Interviewer: How does an antibody hold a site where exposed aromatic and leucine side chains sit among charged groups and loop backbone? The target is an XRE family transcriptional regulator from Candidatus Roizmanbacteria, possibly just one domain: MVGYKRLTDISGYIKLLFNVRENFFYEKLGNVILRLRENKKLTQEQLCFLCEINRSYLFKIERGLTNPSIKTLSKICKTLRIKICDLIKKI

The starting antibody Fv is: VH: DVQLQESGPSLVKPSQTLSLTCSVTGDSLTNDAWSWIRKFPGNRLEYMGYVLTKRNTFYNPSLKSRISITRDTSKNQYYLDLNSVTTEDTATYYCANSLGEYWGQGTLVTVSA VL: DIVLTQSPATLSVTPGNSVSLSCRASQSISSSLHWYQQKSHESPRLLIKFASTLESGIPSRFSGSGSGTDFTLSINSVETEDFGMYFCQQDYKRPYTFGGGTKLEIK

Predicted complex (target, then binder):
Amino acid sequence: MVGYKRLTDISGYIKLLFNVRENFFYEKLGNVILRLRENKKLTQEQLCFLCEINRSYLFKIERGLTNPSIKTLSKICKTLRIKICDLIKKI
Amino acid sequence: DVQLQESGPSLVKPSQTLSLTCSVTGDSLTNDAWSWIRKFPGNRLEYMGYVLTKRNTFYNPSLKSRISITRDTSKNQYYLDLNSVTTEDTATYYCANSLGEYWGQGTLVTVSA
Amino acid sequence: DIVLTQSPATLSVTPGNSVSLSCRASQSISSSLHWYQQKSHESPRLLIKFASTLESGIPSRFSGSGSGTDFTLSINSVETEDFGMYFCQQDYKRPYTFGGGTKLEIK
Repeated sequence: MVGYKRLTDISGYIKLLFNVRENFFYEKLGNVILRLRENKKLTQEQLCFLCEINRSYLFKIERGLTNPSIKTLSKICKTLRIKICDLIKKI
Repeated sequence: DVQLQESGPSLVKPSQTLSLTCSVTGDSLTNDAWSWIRKFPGNRLEYMGYVLTKRNTFYNPSLKSRISITRDTSKNQYYLDLNSVTTEDTATYYCANSLGEYWGQGTLVTVSA
Repeated sequence: DIVLTQSPATLSVTPGNSVSLSCRASQSISSSLHWYQQKSHESPRLLIKFASTLESGIPSRFSGSGSGTDFTLSINSVETEDFGMYFCQQDYKRPYTFGGGTKLEIK
């Protein structure tokens, strides 16, 4: 598999798998991302530029209208300077 | 090339359940939330709700729990069930993805005794 | 529910002239406002998303502006194919709502 993995990636992935079965998980995830972005005083356009993701995709993520990949969540967390596990804990 | 197509009855009697199918080609249902929207006579549009997963749905409260939106990923179809219809439910029904980037052609459903 | 009020209800224009359509929200919706065109016997077509982002494949004569409560769709040099209904839609807060529409017709 991968030669080595960051501990936060594995832990975050496991917690994400358990949490996606919770009711309204994607709506809750999106709201946390929106609040973190606004606390950093970033627009959606700015966050998309920094994360190298599509603005329509970020919009859907923040509104709970898509199930974002672990890769996408990692990009967002890196830009917002938070670990995936800490993102999941705030849900 | 993403395409959506509504199918189902064009005439439904009052008190019955209106059931429609949206067939999606060119994209998987698992990548987006999938919506039902209706247009009443007089050009008024109403957002009815969406399904992303079984546990991530939204239904407009105006429909008073008469609505259910479900999906079948193996058939790449999603469905509208609207219970206890009245003549006020006469409308053109559209399926669409969450941002309205893709729409079905619409199907007129008349509720009449 | 967030009410979107579109004005005018009907707008008559000679092709070649420019127009602006208004959509006002009953509370702030930030930039979560989208514009659709619907011609007779057709499905709605997305024109503008996020108040000002032109959808792929839509002519550059269409543009959108606004944030908060006041939004405008502008059409520079209206063409004959532009006549029809125009709706704004918000997805800031559930339930998502549409405006009542503006009919763009030939003068």

Designer: It has to cover the greasy patches while satisfying the polar groups around them. All structures here are computed, and each binding change comes from how a model judges the predicted interface, with nothing measured. Numbering runs sequentially along each chain. H: and L: mark the heavy and light chains, and target residues have no prefix.

Initially, the heavy chain surrounds the L65 loop, reaches F24 and Y26, and pairs H:D32 and H:E101 with K60. The light chain covers F59 and meets R55, S56, R63 and E27.

Interviewer: Does H:L29->I/L:Y92->H give stronger predicted binding than the start?

Designer: Yes, stronger binding is predicted, making this the best design so far. Neither residue at H:29 has a steady target contact. L:H92 only grazes R63, losing the tyrosine's backbone hydrogen bond, but L:D91 gains one to R63, and H:N31 gains a hydrogen bond and packing with N67. The benefit may be indirect, and neither mutation can claim it alone.

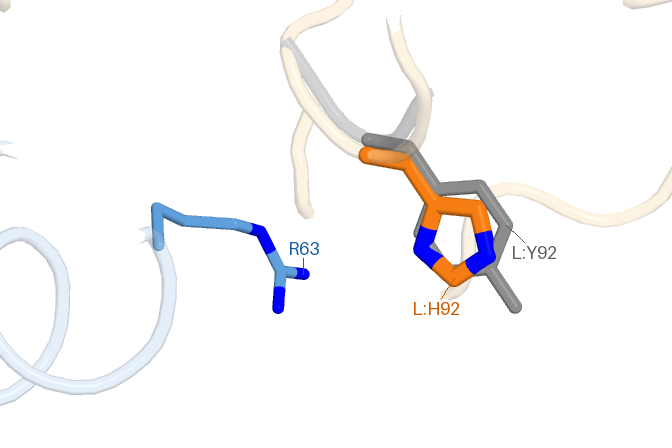
L:Y92->H beside R63, with the old side chain gray, the new one orange and target residues blue. These views use one predicted model apiece and draw its polar contacts as dashes; the text goes by what most predictions agree on, which may be fewer bonds.

Interviewer: Tell me plainly whether H:S98->V/H:E101->R helps or harms binding.

Designer: It harms predicted binding greatly, leaving no reliable pose. H:S98 lay against L65, and H:E101 formed a salt bridge with K60. Arginine would put positive charge near that lysine, a plausible cause, though branched valine might also crowd L65.

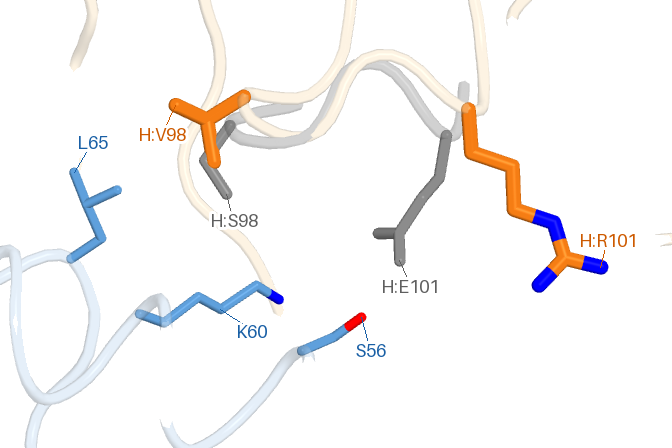
H:S98->V/H:E101->R with S56, K60 and L65.

Interviewer: What's the verdict on L:S31->D/L:D91->I?

Designer: Unfavourable, with far weaker predicted binding and no trustworthy placement. L:S31 had no steady contact, while L:D91 touched F59 and bonded to R63 through its backbone. Isoleucine could in principle do both, so those contacts don't explain the result.

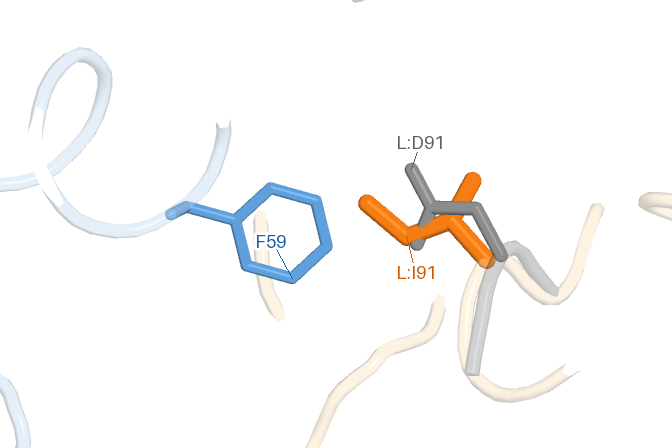
L:D91->I near F59, with the variant laid onto the earlier pose.

Interviewer: Does H:N31->R/H:D32->N reduce the predicted affinity?

Designer: Yes, it seems to fall steeply, and the model cannot settle on a pose. H:N31 hydrogen-bonded to T66 and N67, and H:D32 paired with K60. Cancelling that negative charge while adding a long cation next door probably suits the lysine poorly.

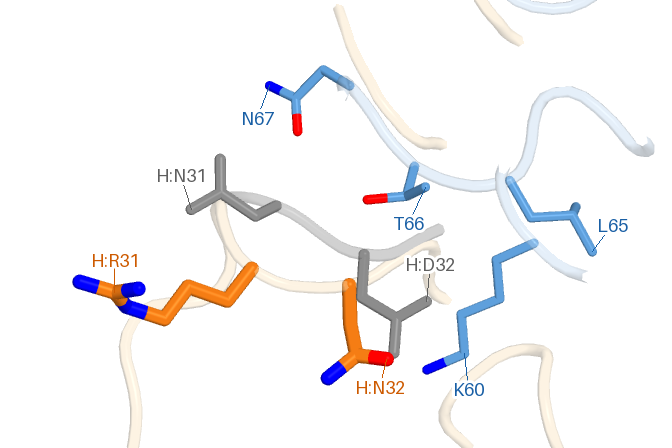
H:N31->R/H:D32->N laid onto the earlier pose, with K60, L65, T66 and N67.

Interviewer: Does L:S32->T/L:K49->M bring stronger binding than the best design so far?

Designer: No, predicted binding weakens. Threonine rests against F59 as serine did. But the framework residue L:K49 hydrogen-bonded to S56, and methionine, lacking the amino group, merely brushes it. That lost bond is the likelier cause.

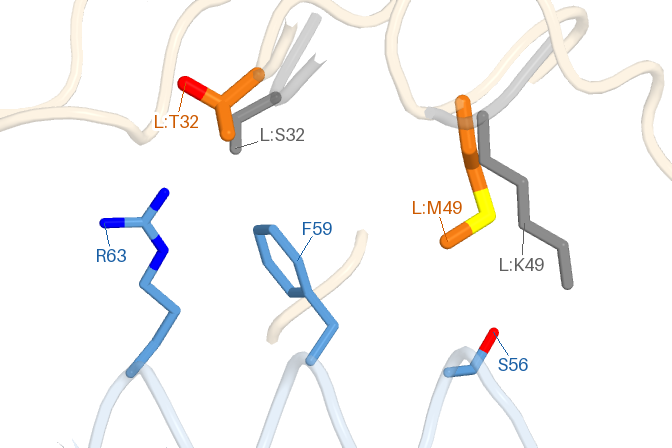
L:S32->T/L:K49->M with S56, F59 and R63.

Interviewer: Does H:E101->D/L:S32->E help or harm?

Designer: It harms, by a large predicted margin. L:E32 keeps the F59 contact and adds a salt bridge to R63, but H:D101 loses K60, presumably because aspartate is a carbon shorter. The L:K49 bond to S56, the L:D91 backbone bond to R63 and the H:N31 packing against N67 also disappear.

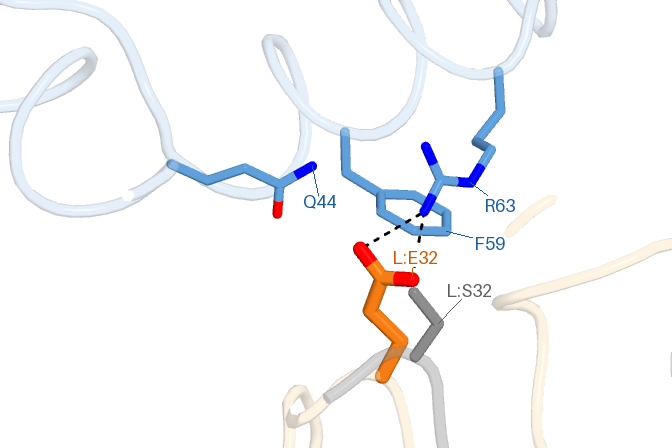
L:S32->E with Q44, F59 and R63.

Interviewer: What's the verdict on H:L52->Y/H:R55->Y?

Designer: Unfavourable: modelled binding is much weaker, with no dependable pose. H:L52 nestled among Y26, L65 and T66, while H:R55 hydrogen-bonded to the backbone of R21 and F24. Two bulky rings may be more than this stretch accommodates.

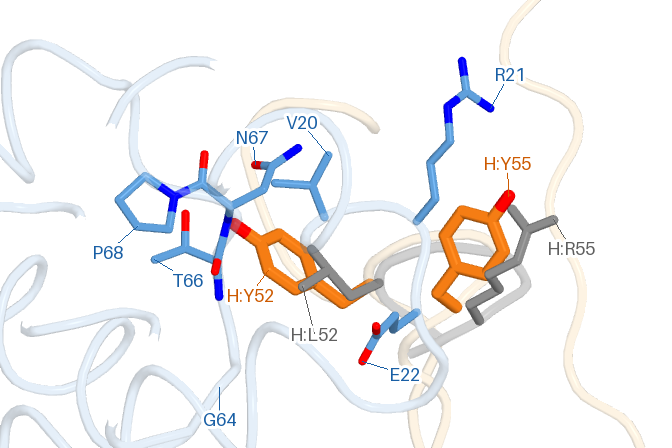
H:L52->Y/H:R55->Y laid onto the earlier pose, near R21, E22, G64, T66 and N67.

Interviewer: Does H:N97->I/H:L99->Q/L:D91->E reduce affinity?

Designer: Yes, predicted affinity drops sharply, and the placement becomes uncertain. H:N97 only skimmed K60, but H:L99 lay across S56, F59 and K60, and L:D91 met F59 and R63. Glutamine puts a polar amide where leucine covered a ring and a lysine's hydrocarbon stem. That may be costly, though the mutations can't be separated.

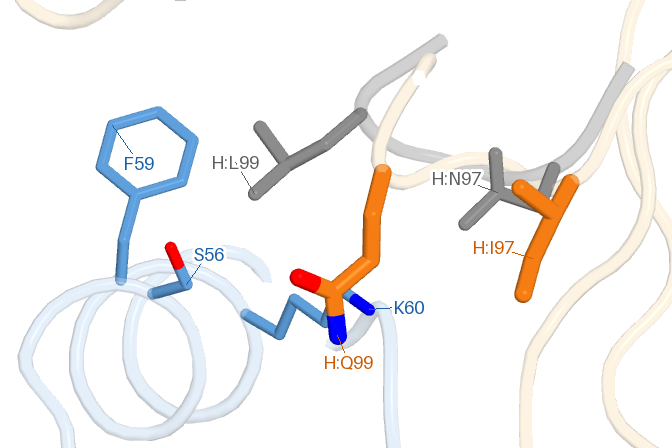
H:L99->Q and H:N97->I laid onto the earlier pose, with S56, F59 and K60.

Interviewer: Does L:S31->D/L:S32->E/L:D91->I bring stronger binding?

Designer: Yes, predicted binding strengthens, and this becomes the best design so far. L:D31 gains a salt bridge to R55, despite lying near the like-charged E45. L:E32 bridges to R63 while still touching F59. L:I91 keeps the F59 contact and backbone bond to R63, although L:R94 loses its bond to that residue's backbone.

The same variant without L:S32->E fared badly, so glutamate makes the difference in this combination. Perhaps it replaces the negative charge removed at L:91, leaving isoleucine to cover F59.

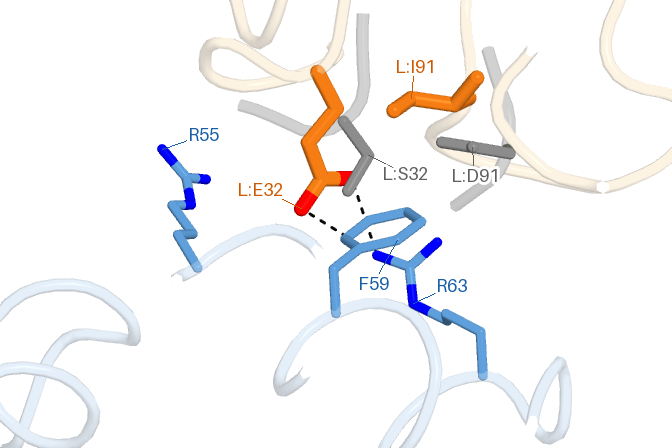
L:D91->I and L:S32->E with R55, F59 and R63.

Interviewer: Plainly, does H:W34->R/H:L52->F/L:Y96->W help or harm?

Designer: It harms predicted binding. H:F52 extends leucine's contacts to G64 and N67, and L:W96 meets L65 more fully than tyrosine did. Yet H:T30 and H:N31 lose their hydrogen bonds to N67, and H:R55 its backbone bond to F24. Larger rings may displace the loops. Neither residue at H:34 contacts the target steadily, but arginine there could disturb the antibody's core.

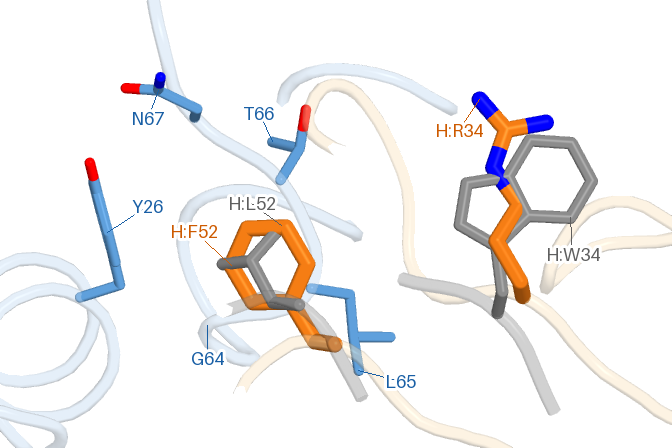
H:L52->F and H:W34->R with Y26, G64, L65, T66 and N67.

Interviewer: And the verdict on H:L52->I/H:R55->G?

Designer: Unfavourable, with weaker binding predicted. Isoleucine only grazes G64 and L65, giving up Y26 and T66. Glycine loses arginine's contacts, which by now are packing against E22 and N23 and the F24 backbone bond. Neighbours pick up Y26 and N23, but bonds to N67 and F25 go. Altered branching and a more flexible loop could both contribute.

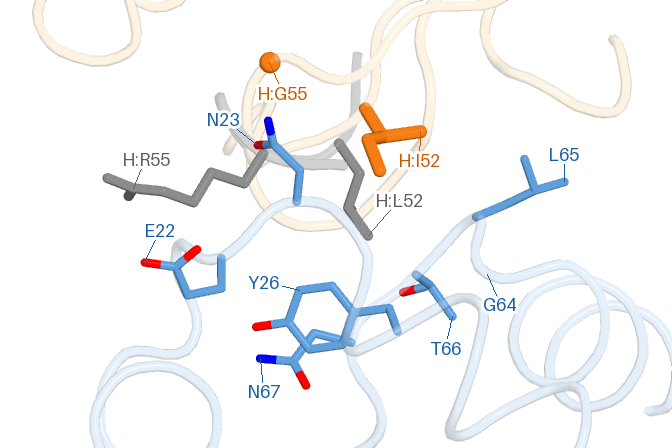
H:L52->I/H:R55->G with E22, N23, Y26 and G64 through N67.

Interviewer: Does H:D32->N/H:L52->Y/H:N56->S reduce affinity?

Designer: Yes, computed affinity falls a long way, and the antibody docks differently. H:N32 bonds to Q46 instead of pairing with K60, and H:Y52 moves to L42, L50 and T79. H:N56 lay against F24 and Y26 and bonded to the backbone of F25 and Y26, whereas serine just brushes L50. Changing these anchors together probably undoes the original fit.

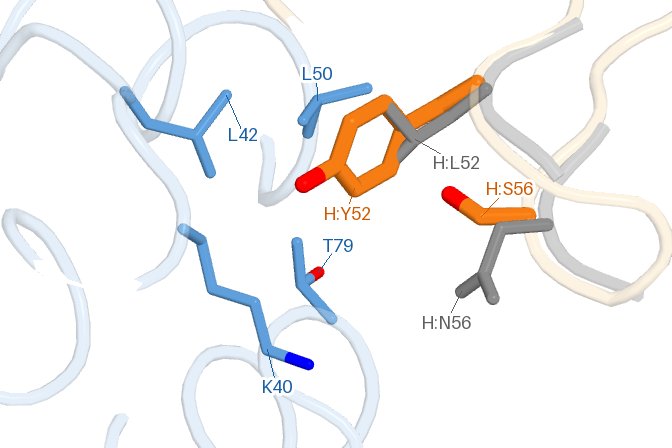
H:L52->Y and H:N56->S near K40, L42, L50 and T79, with the old binder laid onto the new pose.

Interviewer: Does H:T57->I/L:T53->Q/L:R94->L bring stronger binding?

Designer: No, it is expected to weaken. H:I57 loses a faint touch on F24, and L:Q53 gains only faint ones on E45 and R55. Leucine cannot keep the L:R94 salt bridge to E27, a likely cost. The heavy chain also trades some F24 and N67 contacts for E22 and G64.

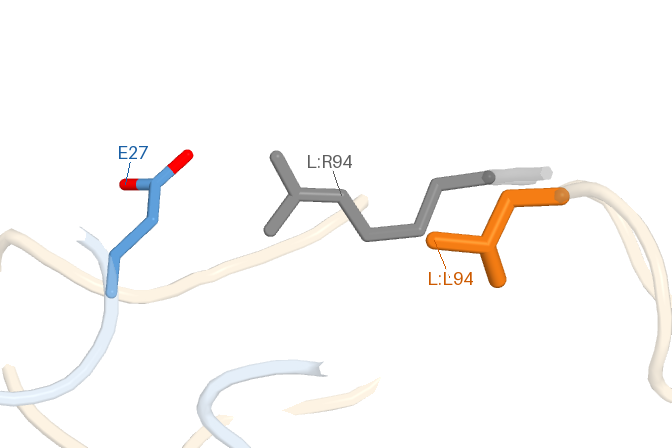
L:R94->L beside E27.

Interviewer: Does H:L99->F/L:R94->E help or harm?

Designer: It harms predicted binding severely. Phenylalanine keeps F59 and K60 but exchanges S56 for L65, and hydrogen bonds to N67 and F24 vanish elsewhere. L:E94 makes no lasting contact, plausibly because E27 repels it. Either bulk or charge reversal could be responsible.

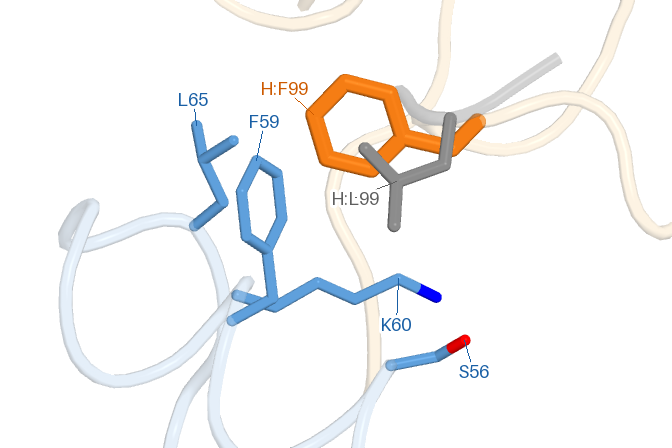
H:L99->F with S56, F59, K60 and L65.

Interviewer: What's the verdict on H:T30->D/H:D32->A?

Designer: Unfavourable, with far weaker modelled binding and no convincing pose. H:T30 bonded to N67 through its backbone, which aspartate could still do. Alanine cannot replace the H:D32 salt bridge to K60, and an acid two positions away apparently doesn't compensate.

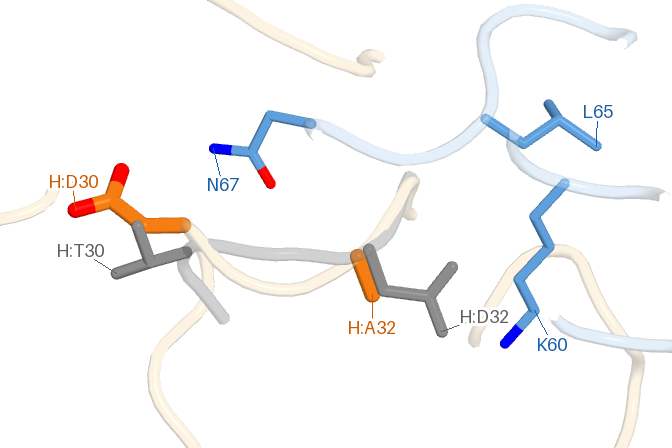
H:D32->A and H:T30->D laid onto the earlier pose, with K60, L65 and N67.

Interviewer: Does L:F50->W/L:H92->Y/L:R94->N reduce affinity?

Designer: Yes, predicted affinity decreases. Tryptophan keeps R55 and S56 but loses F59. L:H92 has a backbone bond to R63 in the best design so far, and tyrosine retains only a glancing contact. Asparagine gives up the E27 salt bridge. L:D31 no longer sits close to E45, but any relief seems insufficient.

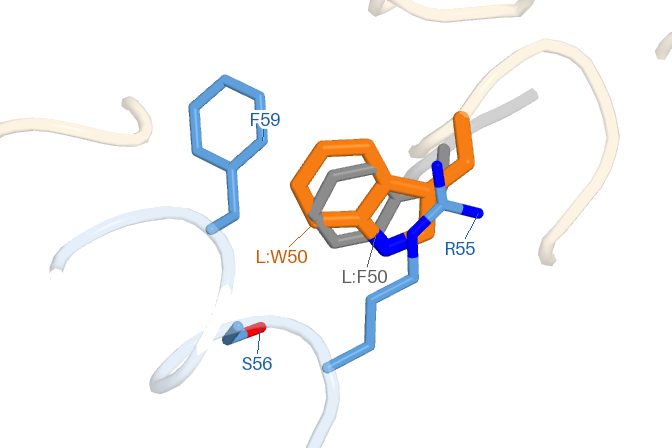
L:F50->W with R55, S56 and F59.

Interviewer: Does H:L99->Y/L:H92->E bring stronger binding?

Designer: No, predicted binding is far weaker, and no pose is credible. Tyrosine may be too large for leucine's place among S56, F59 and K60. Glutamate could keep the L:H92 backbone bond to R63, but adds an acid near the one already serving that arginine. The cause remains uncertain.

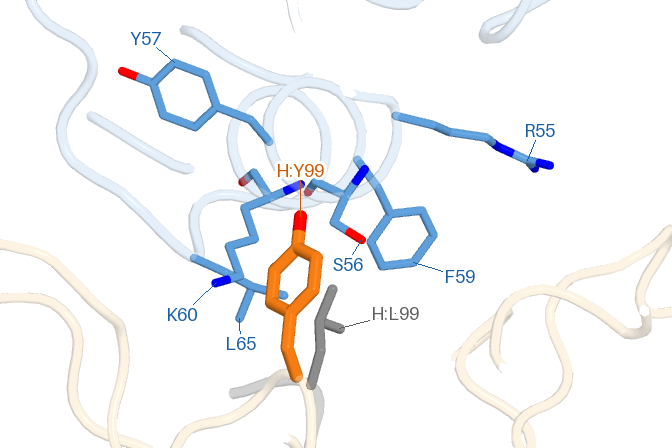
H:L99->Y laid onto the earlier pose, with R55, S56, Y57, F59, K60 and L65.

Interviewer: Which design comes out best overall?

Designer: The one carrying H:L29->I/L:S31->D/L:S32->E/L:D91->I/L:Y92->H. Its predicted binding is far better than the start's, and its modelled interface is confident. Its sequence is: VH: DVQLQESGPSLVKPSQTLSLTCSVTGDSITNDAWSWIRKFPGNRLEYMGYVLTKRNTFYNPSLKSRISITRDTSKNQYYLDLNSVTTEDTATYYCANSLGEYWGQGTLVTVSA VL: DIVLTQSPATLSVTPGNSVSLSCRASQSISDELHWYQQKSHESPRLLIKFASTLESGIPSRFSGSGSGTDFTLSINSVETEDFGMYFCQQIHKRPYTFGGGTKLEIK

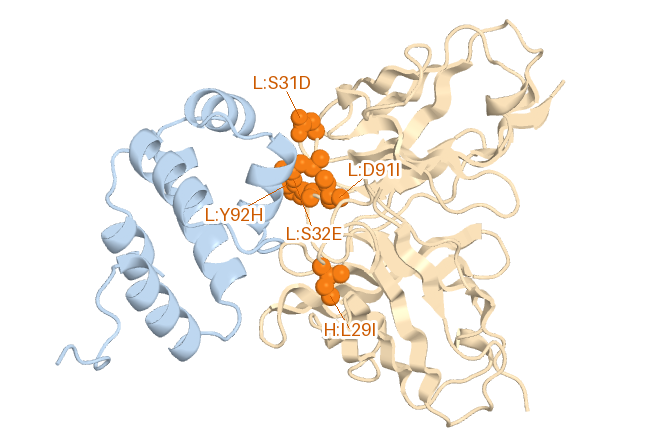
The final complex, with the target pale blue, the binder pale orange and side chains that differ from the start as orange spheres.

Interviewer: So what does this target want from a binder?

Designer: The predictions favor well-placed charges around a close-fitting hydrophobic centre. That means H:D32 and the longer H:E101 for K60, L:D31 for R55, L:E32 for R63 and L:R94 for E27. They favor leucine at H:52 against Y26, L65 and T66, and leucine at H:99 around F59 along with L:F50 and L:I91, the isoleucine only in company with L:E32. At the rim, they favor keeping the hydrogen bonds from H:T30 and H:N31 to the N67 loop, H:R55 and H:N56 to the F24–Y26 backbone, and L:K49 to S56.

Avoid removing, shortening or reversing the acids facing K60, dropping the positive charge facing E27, or swapping those leucines for aromatic rings. Because the mutations came in groups, these are patterns across variants, and each single residue's share is less certain.